The nanobody in this design covers a patch of riboflavin kinase where a stretch of beta strands meets helices, with loops around the rim. This enzyme phosphorylates riboflavin to make FMN. Every structure and outcome here is computed, not measured.

Target sequence: MAALSAVCQRSLQALQPPAKLAGTVVHGFGRGSAQLGFPTANLAINWAEQLDTLTDEERDVRRFVDENRTGIYAAWAQVASGADRGVYKVAMSVGWNPHFGDLERKTIEAWLLHDFEADFYDQRLKLVVVGYVRPELKFDSFDELIREIRADGDFCGAALDGHAAWPADAHFAAP

Starting nanobody: EVQLVESGGGLVQAGGSLRLSCVASGIGSNLAFMAWYRQPPGNERDWVATIALSLRAYADSVKGRFTVSRDNAKNTLYLQMNSLEPEDTATYYCWDIQRDIWGQGTLVTVSS

Predicted starting complex, target first:
Amino acid sequence: MAALSAVCQRSLQALQPPAKLAGTVVHGFGRGSAQLGFPTANLAINWAEQLDTLTDEERDVRRFVDENRTGIYAAWAQVASGADRGVYKVAMSVGWNPHFGDLERKTIEAWLLHDFEADFYDQRLKLVVVGYVRPELKFDSFDELIREIRADGDFCGAALDGHAAWPADAHFAAP
Amino acid sequence: EVQLVESGGGLVQAGGSLRLSCVASGIGSNLAFMAWYRQPPGNERDWVATIALSLRAYADSVKGRFTVSRDNAKNTLYLQMNSLEPEDTATYYCWDIQRDIWGQGTLVTVSS
Repeated sequence: MAALSAVCQRSLQALQPPAKLAGTVVHGFGRGSAQLGFPTANLAINWAEQLDTLTDEERDVRRFVDENRTGIYAAWAQVASGADRGVYKVAMSVGWNPHFGDLERKTIEAWLLHDFEADFYDQRLKLVVVGYVRPELKFDSFDELIREIRADGDFCGAALDGHAAWPADAHFAAP
Repeated sequence: EVQLVESGGGLVQAGGSLRLSCVASGIGSNLAFMAWYRQPPGNERDWVATIALSLRAYADSVKGRFTVSRDNAKNTLYLQMNSLEPEDTATYYCWDIQRDIWGQGTLVTVSS
């Protein structure tokens, strides 16, 4: 008998307004493995102490992580300077990256729910972060972690159908 | 082709600490889905820890003592191992889950 009582609770708590972010991806997977099947990208965060030394894009990202809790978010994303410029659904994680000897710093990892023909390099990633899905949780096994990440993707995919106007937003049209 | 190289293993007294590194080489690596495994002498390879996106999971035997992390700017995955016990003696491997690529391993020996 499978023990299903530990399945994460998921809901979409919309951000008002949604967060509009952009930054650089050095390398994004175009396709995932057969096991996970998930193209991924990370969004660079500039941790310079003085926010006024950052570009507008860097500042927007920095403010987002400074002002928002860790966990799973639902978002729309575009690889804006690449061959496939479609806007696709995303399960986005914001989490702590413990680094011994340094201050803990948050990361943004995007799982794009679309297979690209090829990996992409030195591209702009644009995001519209629609809502918060669940908090960051600890998992007890490899299989549990993978199962819950798949469930995050499934939930974000379904929930974003109710927020389908965002792919047409001007954020995704601008260079 | 992405290659993974572990380092940081060695001999350490029980109760000590080590930090393992797994450096990815190749064109712009992406370490979103990574794991650490270990193979004790004469035994099968056991799961130690996974980092997937920003999410982490640990084997019961290492919870509270080991921490997995990653530095995307350096294309490096880390395993911080504290409060080491002789039972932690093993060759430690990193695994790129999406590419199904393993490193060559780094030996950790914990003496009593």

Numbering runs sequentially along each chain and follows no antibody scheme. At the start, the binder's CDR2 lies between the strands and a helix, CDR1 sits near target His27 and Thr40, and CDR3 and parts of the framework complete the footprint. All mutations are in the binder. Each mutant is built on the running best and compared with it.

## Leu55Gln

The Leu55Gln mutant's affinity is estimated to be higher than that of the starting design. In CDR2, Leu55 rests against the target's helix residues Leu145 and Ile149. Glutamine keeps those contacts, reaches Glu136 and Phe139, and hydrogen-bonds to Arg134 and the backbone of Leu137. The site appears to be greasy on one side and polar on the other, and leucine can serve only the greasy side. This mutant becomes the running best.

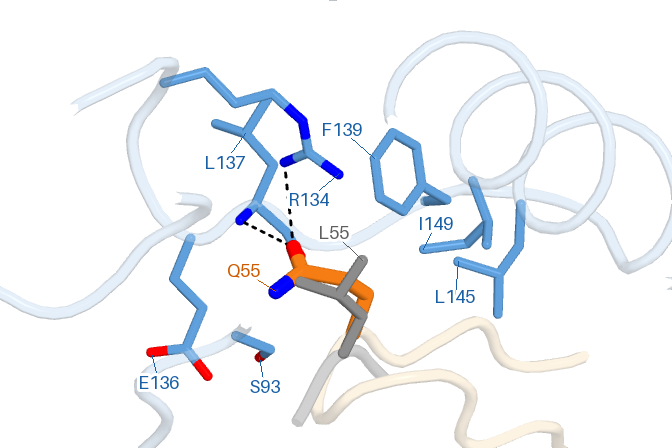
Leu55Gln near target Arg134, Leu137, Leu145 and Ile149, with the old side chain in gray, the new one in orange and target residues in blue. Throughout, dashed lines are the polar contacts of just the one model drawn; a bond that most other predictions lack is treated as absent in the text.

## Leu53Lys

With Leu53Lys in place, the binder is predicted to bind far worse. Leu53, also in CDR2, nestles against target Trp111 and Ile149 while its backbone bonds to Ser93. Burying a charge among such hydrophobic neighbors is probably costly, though the mutant yields no reliable bound structure to check this against. Leucine stays.

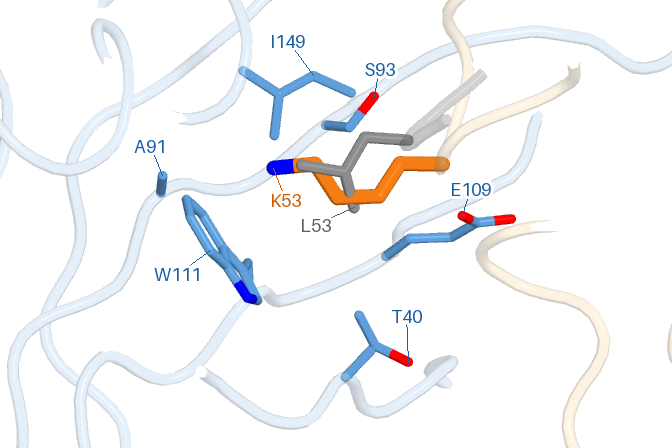
Leu53Lys with target Ser93, Trp111 and Ile149.

## Ala57Thr

Predicted binding with Ala57Thr worsens. The small CDR2 alanine fits against target Phe139, Ser141 and Leu145. Threonine adds a hydrogen bond to the Phe139 backbone, but it loses touch with Ser141, and binder Arg56 loses its own backbone bond to Phe139. A branched side chain may nudge the loop out of place, so alanine is kept.

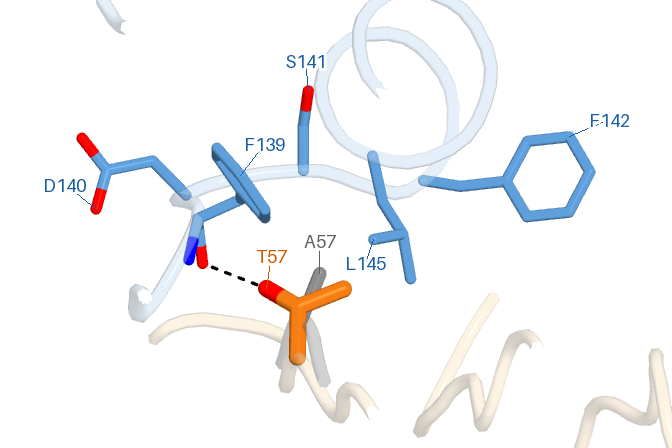
Ala57Thr beside target Phe139, Ser141 and Leu145.

## Leu53Lys/Ile97Met

For Leu53Lys/Ile97Met, binding is expected to fall sharply. Lys53 touches target Ser93 but gives up leucine's contacts with Trp111 and Ile149. In CDR3, Met97 reproduces isoleucine's contact with target Phe142 and its backbone bond to Ser33. Since the lysine also fares badly alone, it is the likely cause. Neither mutation is kept.

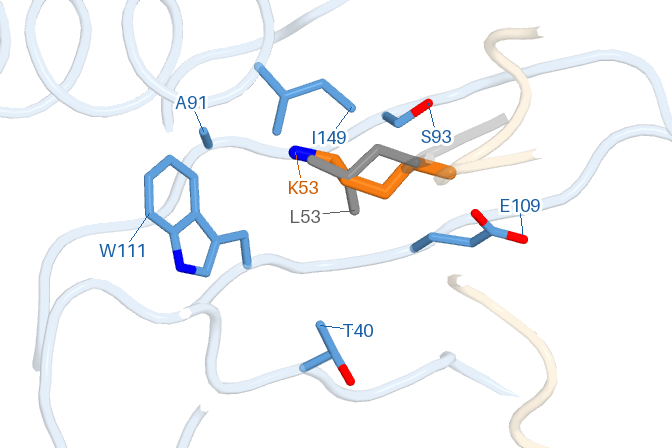
Leu53Lys in the double mutant, with target Ser93, Trp111 and Ile149.

## Ser29Ala/Asp100Asn

Swap in Ser29Ala/Asp100Asn and the modelled binder ends up binding much like the running best. In CDR1, Ser29 only grazes target His27, and Ala29 bonds to it through the backbone. CDR3 position 100 has no lasting target contact with either side chain. Both seem peripheral, and the running best stands.

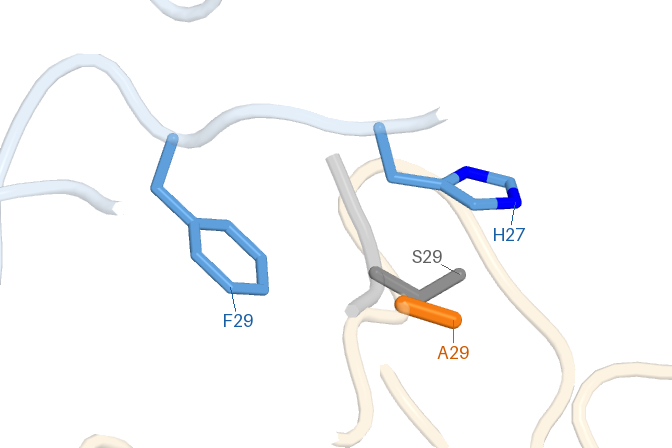
Ser29Ala next to target His27 and Phe29.

## Phe33Trp/Tyr58Ala

Phe33Trp/Tyr58Ala is predicted to bind about as tightly as the running best. Phe33 in CDR1 sits among target Leu36, Thr40, Trp111 and Ile149. Tryptophan occupies the same site, reaches Ile146 and hydrogen-bonds to Thr40, while binder Asn30 loses its bond to that threonine. CDR2 position 58 merely brushes target Phe139 and Asp140 either way. The site seems to accept a larger ring, but the pair brings no gain and is left behind.

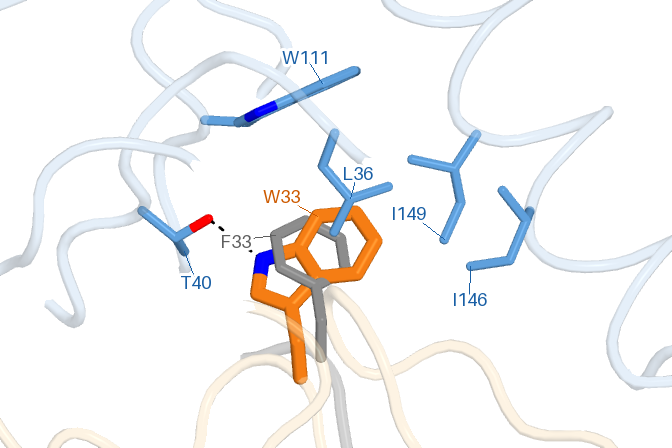
Phe33Trp among target Leu36, Thr40, Trp111, Ile146 and Ile149.

## Asn30Ser/Arg56Tyr

The estimated affinity of Asn30Ser/Arg56Tyr is higher than that of the running best. In CDR1, Ser30 preserves asparagine's hydrogen bond to target Thr40. In CDR2, Tyr56 retains arginine's bonds to the backbones of target Trp96 and Phe139, though not its contact with Pro98. In the binder framework, Thr67 now meets Pro98, and Asn72 bonds to target His27 and Asn42. The mutated residues' own contacts do not explain the gain, and neither can be credited alone. Both carry forward.

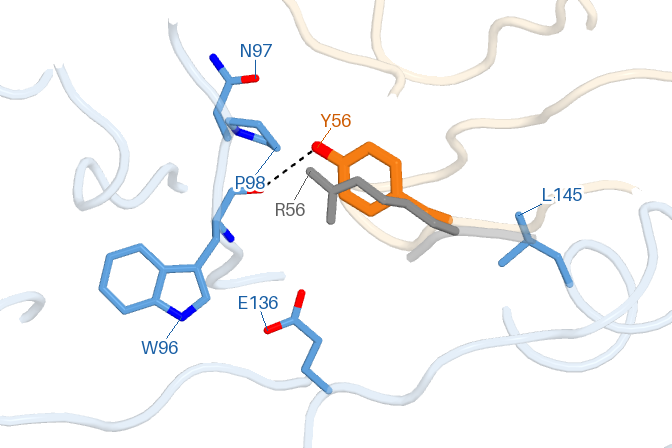
Arg56Tyr near target Trp96, Asn97 and Pro98.

## Gly28Ser

With Gly28Ser, predicted binding is about the same. This CDR1 glycine skims the target's rim near Phe29, Asp119 and Tyr121. Serine gains a hydrogen bond to target His27, but binder Asn72 and Asn75 lose contacts with that histidine. The changes may simply cancel, and glycine stays.

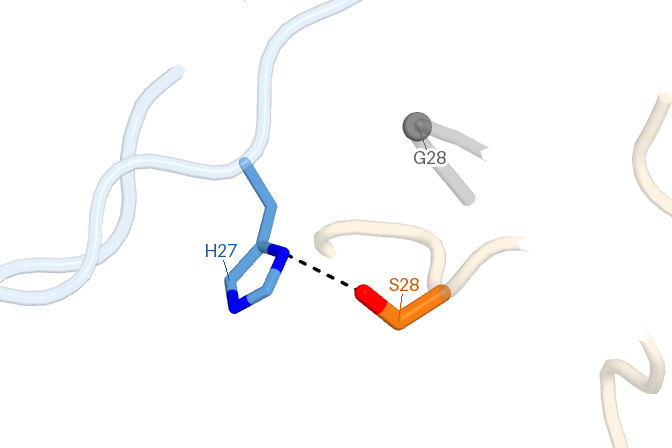
Gly28Ser beside target His27, with the old binder laid onto the new pose.

## Ala57Leu

Computed binding with Ala57Leu worsens greatly. Leucine still touches target Phe139 and reaches Ser141, but loses Leu145. Binder Trp47 also comes away from target Ser141 and Phe142, and binder Lys63 loses its salt bridge to Asp140. Together with the threonine result, this suggests a tight space where extra bulk pries the framework off the target. Alanine remains.

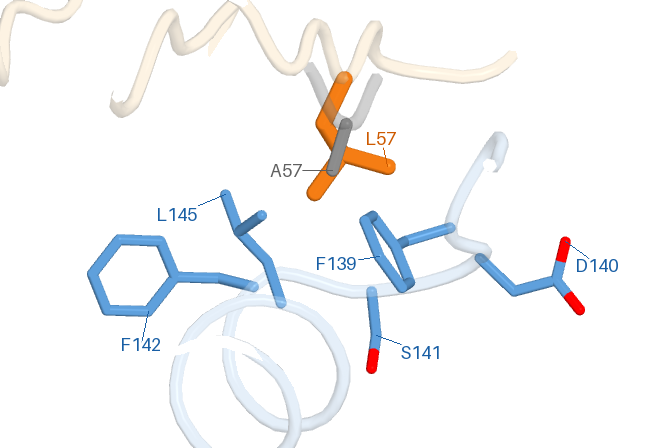
Ala57Leu with target Phe139, Asp140, Ser141, Phe142 and Leu145.

## Gln55Glu

For Gln55Glu, binding is expected to hold. Glutamate turns the hydrogen bond with target Arg134 into a salt bridge, stays against Phe139 and Ile149, and contacts Glu136 and the Leu137 backbone. The attraction may be offset by the cost of stripping water from a charge and placing it near Glu136. Either polar side chain seems to suit the site, and glutamine is retained.

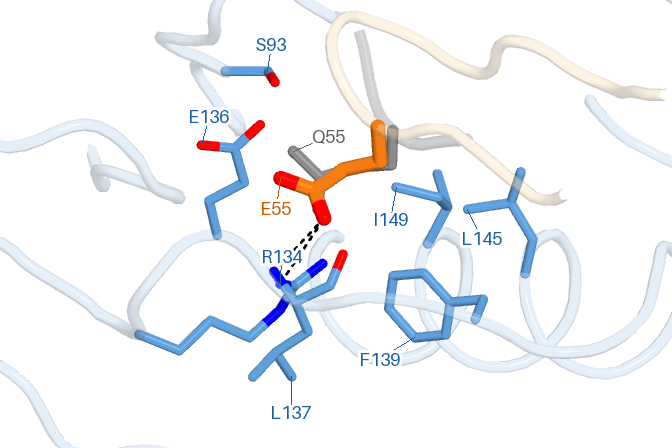
Gln55Glu near target Arg134, Glu136, Leu137 and Phe139.

## Gly28Ser/Ala32Gly

Swap in Gly28Ser/Ala32Gly and predicted binding stays level with the running best. This time Ser28 hydrogen-bonds to target Asp119, so it seems to have no fixed partner. Removing the methyl group at CDR1 position 32 loosens the contact with target Thr40. Binder Ser30 loses its bond to Thr40, while Leu53 gains a contact with target Ile72. The pair is not adopted.

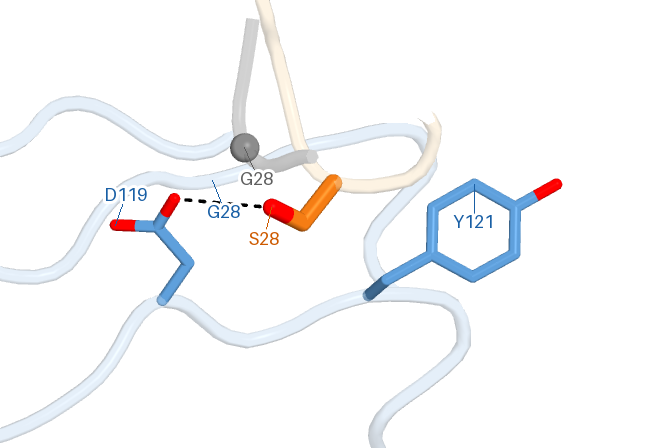
Gly28Ser in the double mutant, with target Gly28, Asp119 and Tyr121.

## Gln55Phe/Tyr56Arg

Gln55Phe/Tyr56Arg is modelled to bind more loosely. Phe55 finds contacts with target Gly71, Ile72, Ser93 and Glu136 and keeps Ile149, but it cannot replace the hydrogen bond to Arg134. Arg56 leans on target Pro98 and lacks tyrosine's bonds to the Trp96 and Phe139 backbones. Losing these polar anchors plausibly hurts, though the two mutations cannot be judged separately. Both are dropped.

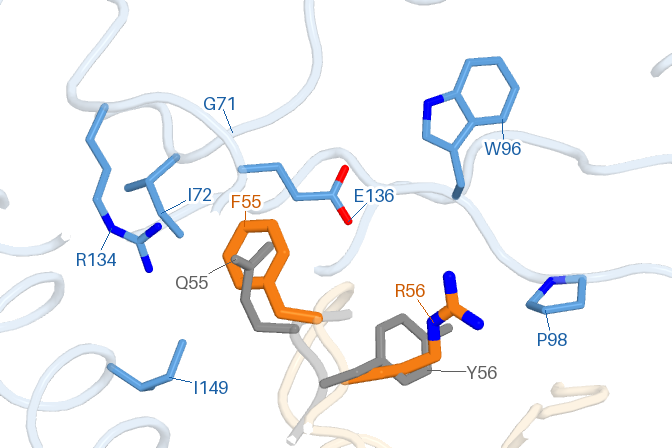
Gln55Phe/Tyr56Arg with target Ile72, Trp96, Pro98, Arg134 and Ile149.

## Ala32Lys

The Ala32Lys mutant's affinity is estimated to be far lower than that of the running best. Alanine sits against target Thr40, whereas lysine stretches to His27, Phe29 and Asn42 and makes new hydrogen bonds. Meanwhile binder Phe33 loses its contacts with target Trp111 and Ile149. The long, charged side chain probably unseats its aromatic neighbor, and the mutation is discarded.

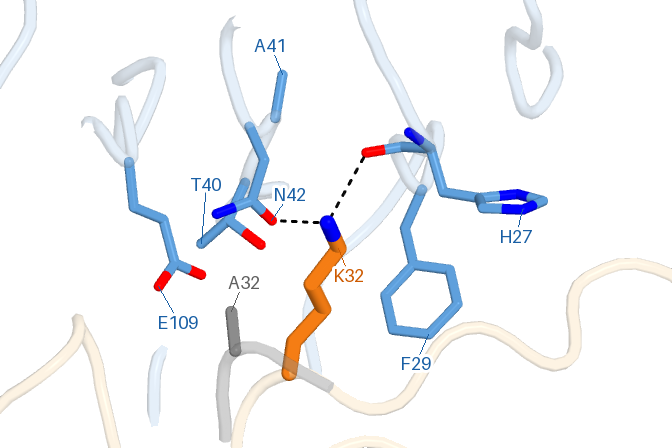
Ala32Lys among target His27, Phe29, Thr40 and Asn42.

## Ala32Gly/Ser54Asn

With Ala32Gly/Ser54Asn in place, the binder is predicted to bind better. Gly32 only brushes target Thr40 and Glu109. In CDR2, Ser54 hydrogen-bonds to target Thr107, and asparagine keeps that bond, adds one to Ser93 and lies against Gly95. Binder Leu31 gains a backbone bond to target Asn42, and Leu53 reaches Ile72.

An amide bridging neighboring strands is an appealing explanation, especially as Ala32Gly brings no gain alongside Gly28Ser. Still, Ser54Asn is not tested alone, so the credit belongs to the pair, which becomes the running best.

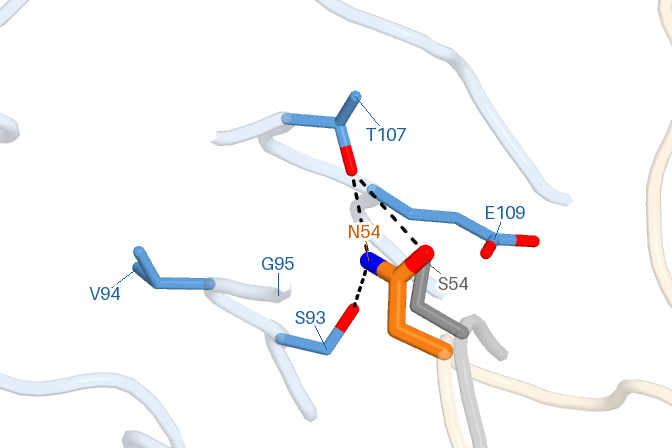
Ser54Asn against target Ser93, Gly95 and Thr107.

## Gly32Asp

Predicted binding with Gly32Asp worsens. Where glycine hardly meets the target, aspartate hydrogen-bonds to Thr40 and Asn42, but it also brings a negative charge close to Glu109. Binder Gly28 and Ser30 lose contacts with the target's rim loop. Repulsion may contribute, but lysine also fares poorly here, so crowding or a buried charge of either sign could explain both results. Glycine stays.

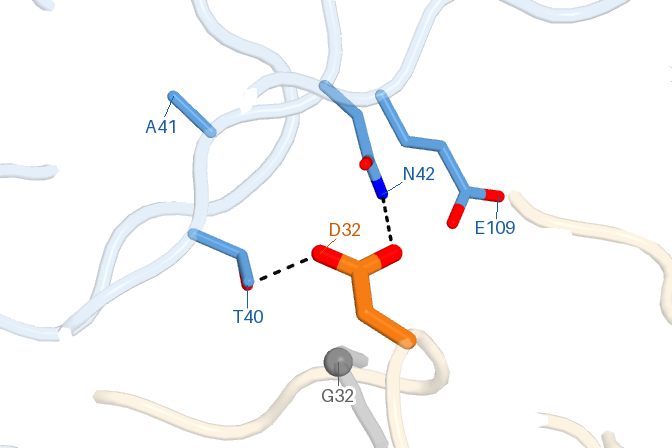
Gly32Asp near target Thr40, Asn42 and Glu109.

## The overall best

The best design carries Asn30Ser/Ala32Gly/Ser54Asn/Leu55Gln/Arg56Tyr. It is predicted to bind far better than the starting nanobody, and its interface is modelled with confidence.

Final nanobody: EVQLVESGGGLVQAGGSLRLSCVASGIGSSLGFMAWYRQPPGNERDWVATIALNQYAYADSVKGRFTVSRDNAKNTLYLQMNSLEPEDTATYYCWDIQRDIWGQGTLVTVSS

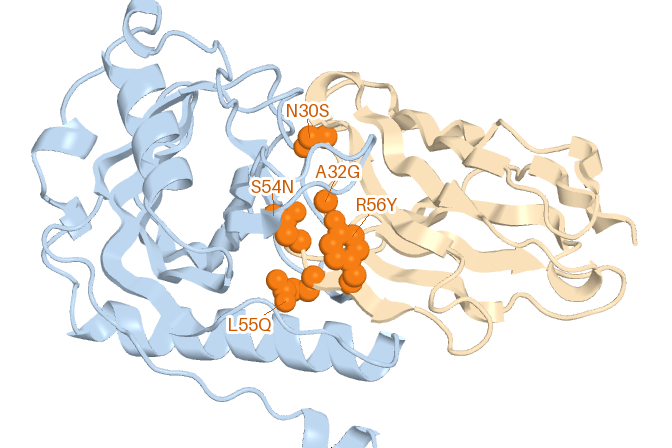
The whole final complex, with the target in pale blue, the binder in pale orange and the side chains that differ from the start as orange spheres.

## What this target wants

The predictions favor a hydrophobic center with well-placed polar groups beside it. Binder Leu53 and an aromatic residue at position 33 cover target Trp111 and Ile149. Binder Trp47, Thr50, Trp95 and Ile97 gather around target Phe142, although of these only Ile97 is varied.

In CDR2, the predictions favor glutamine or glutamate at position 55 to engage target Arg134. Binder Asn54 bonds to target Ser93 and Thr107, and Tyr56 lies by target Pro98 and Phe139. The evidence for these two is less direct, since each arrives with a second mutation.

Small residues do best at two binder positions: alanine at 57, and glycine or alanine at 32. The changes tried at 28, 29, 58 and 100 make little predicted difference. The predictions argue against lysine at 53, added bulk at 57 and charged side chains at 32, even when the newcomer makes hydrogen bonds of its own.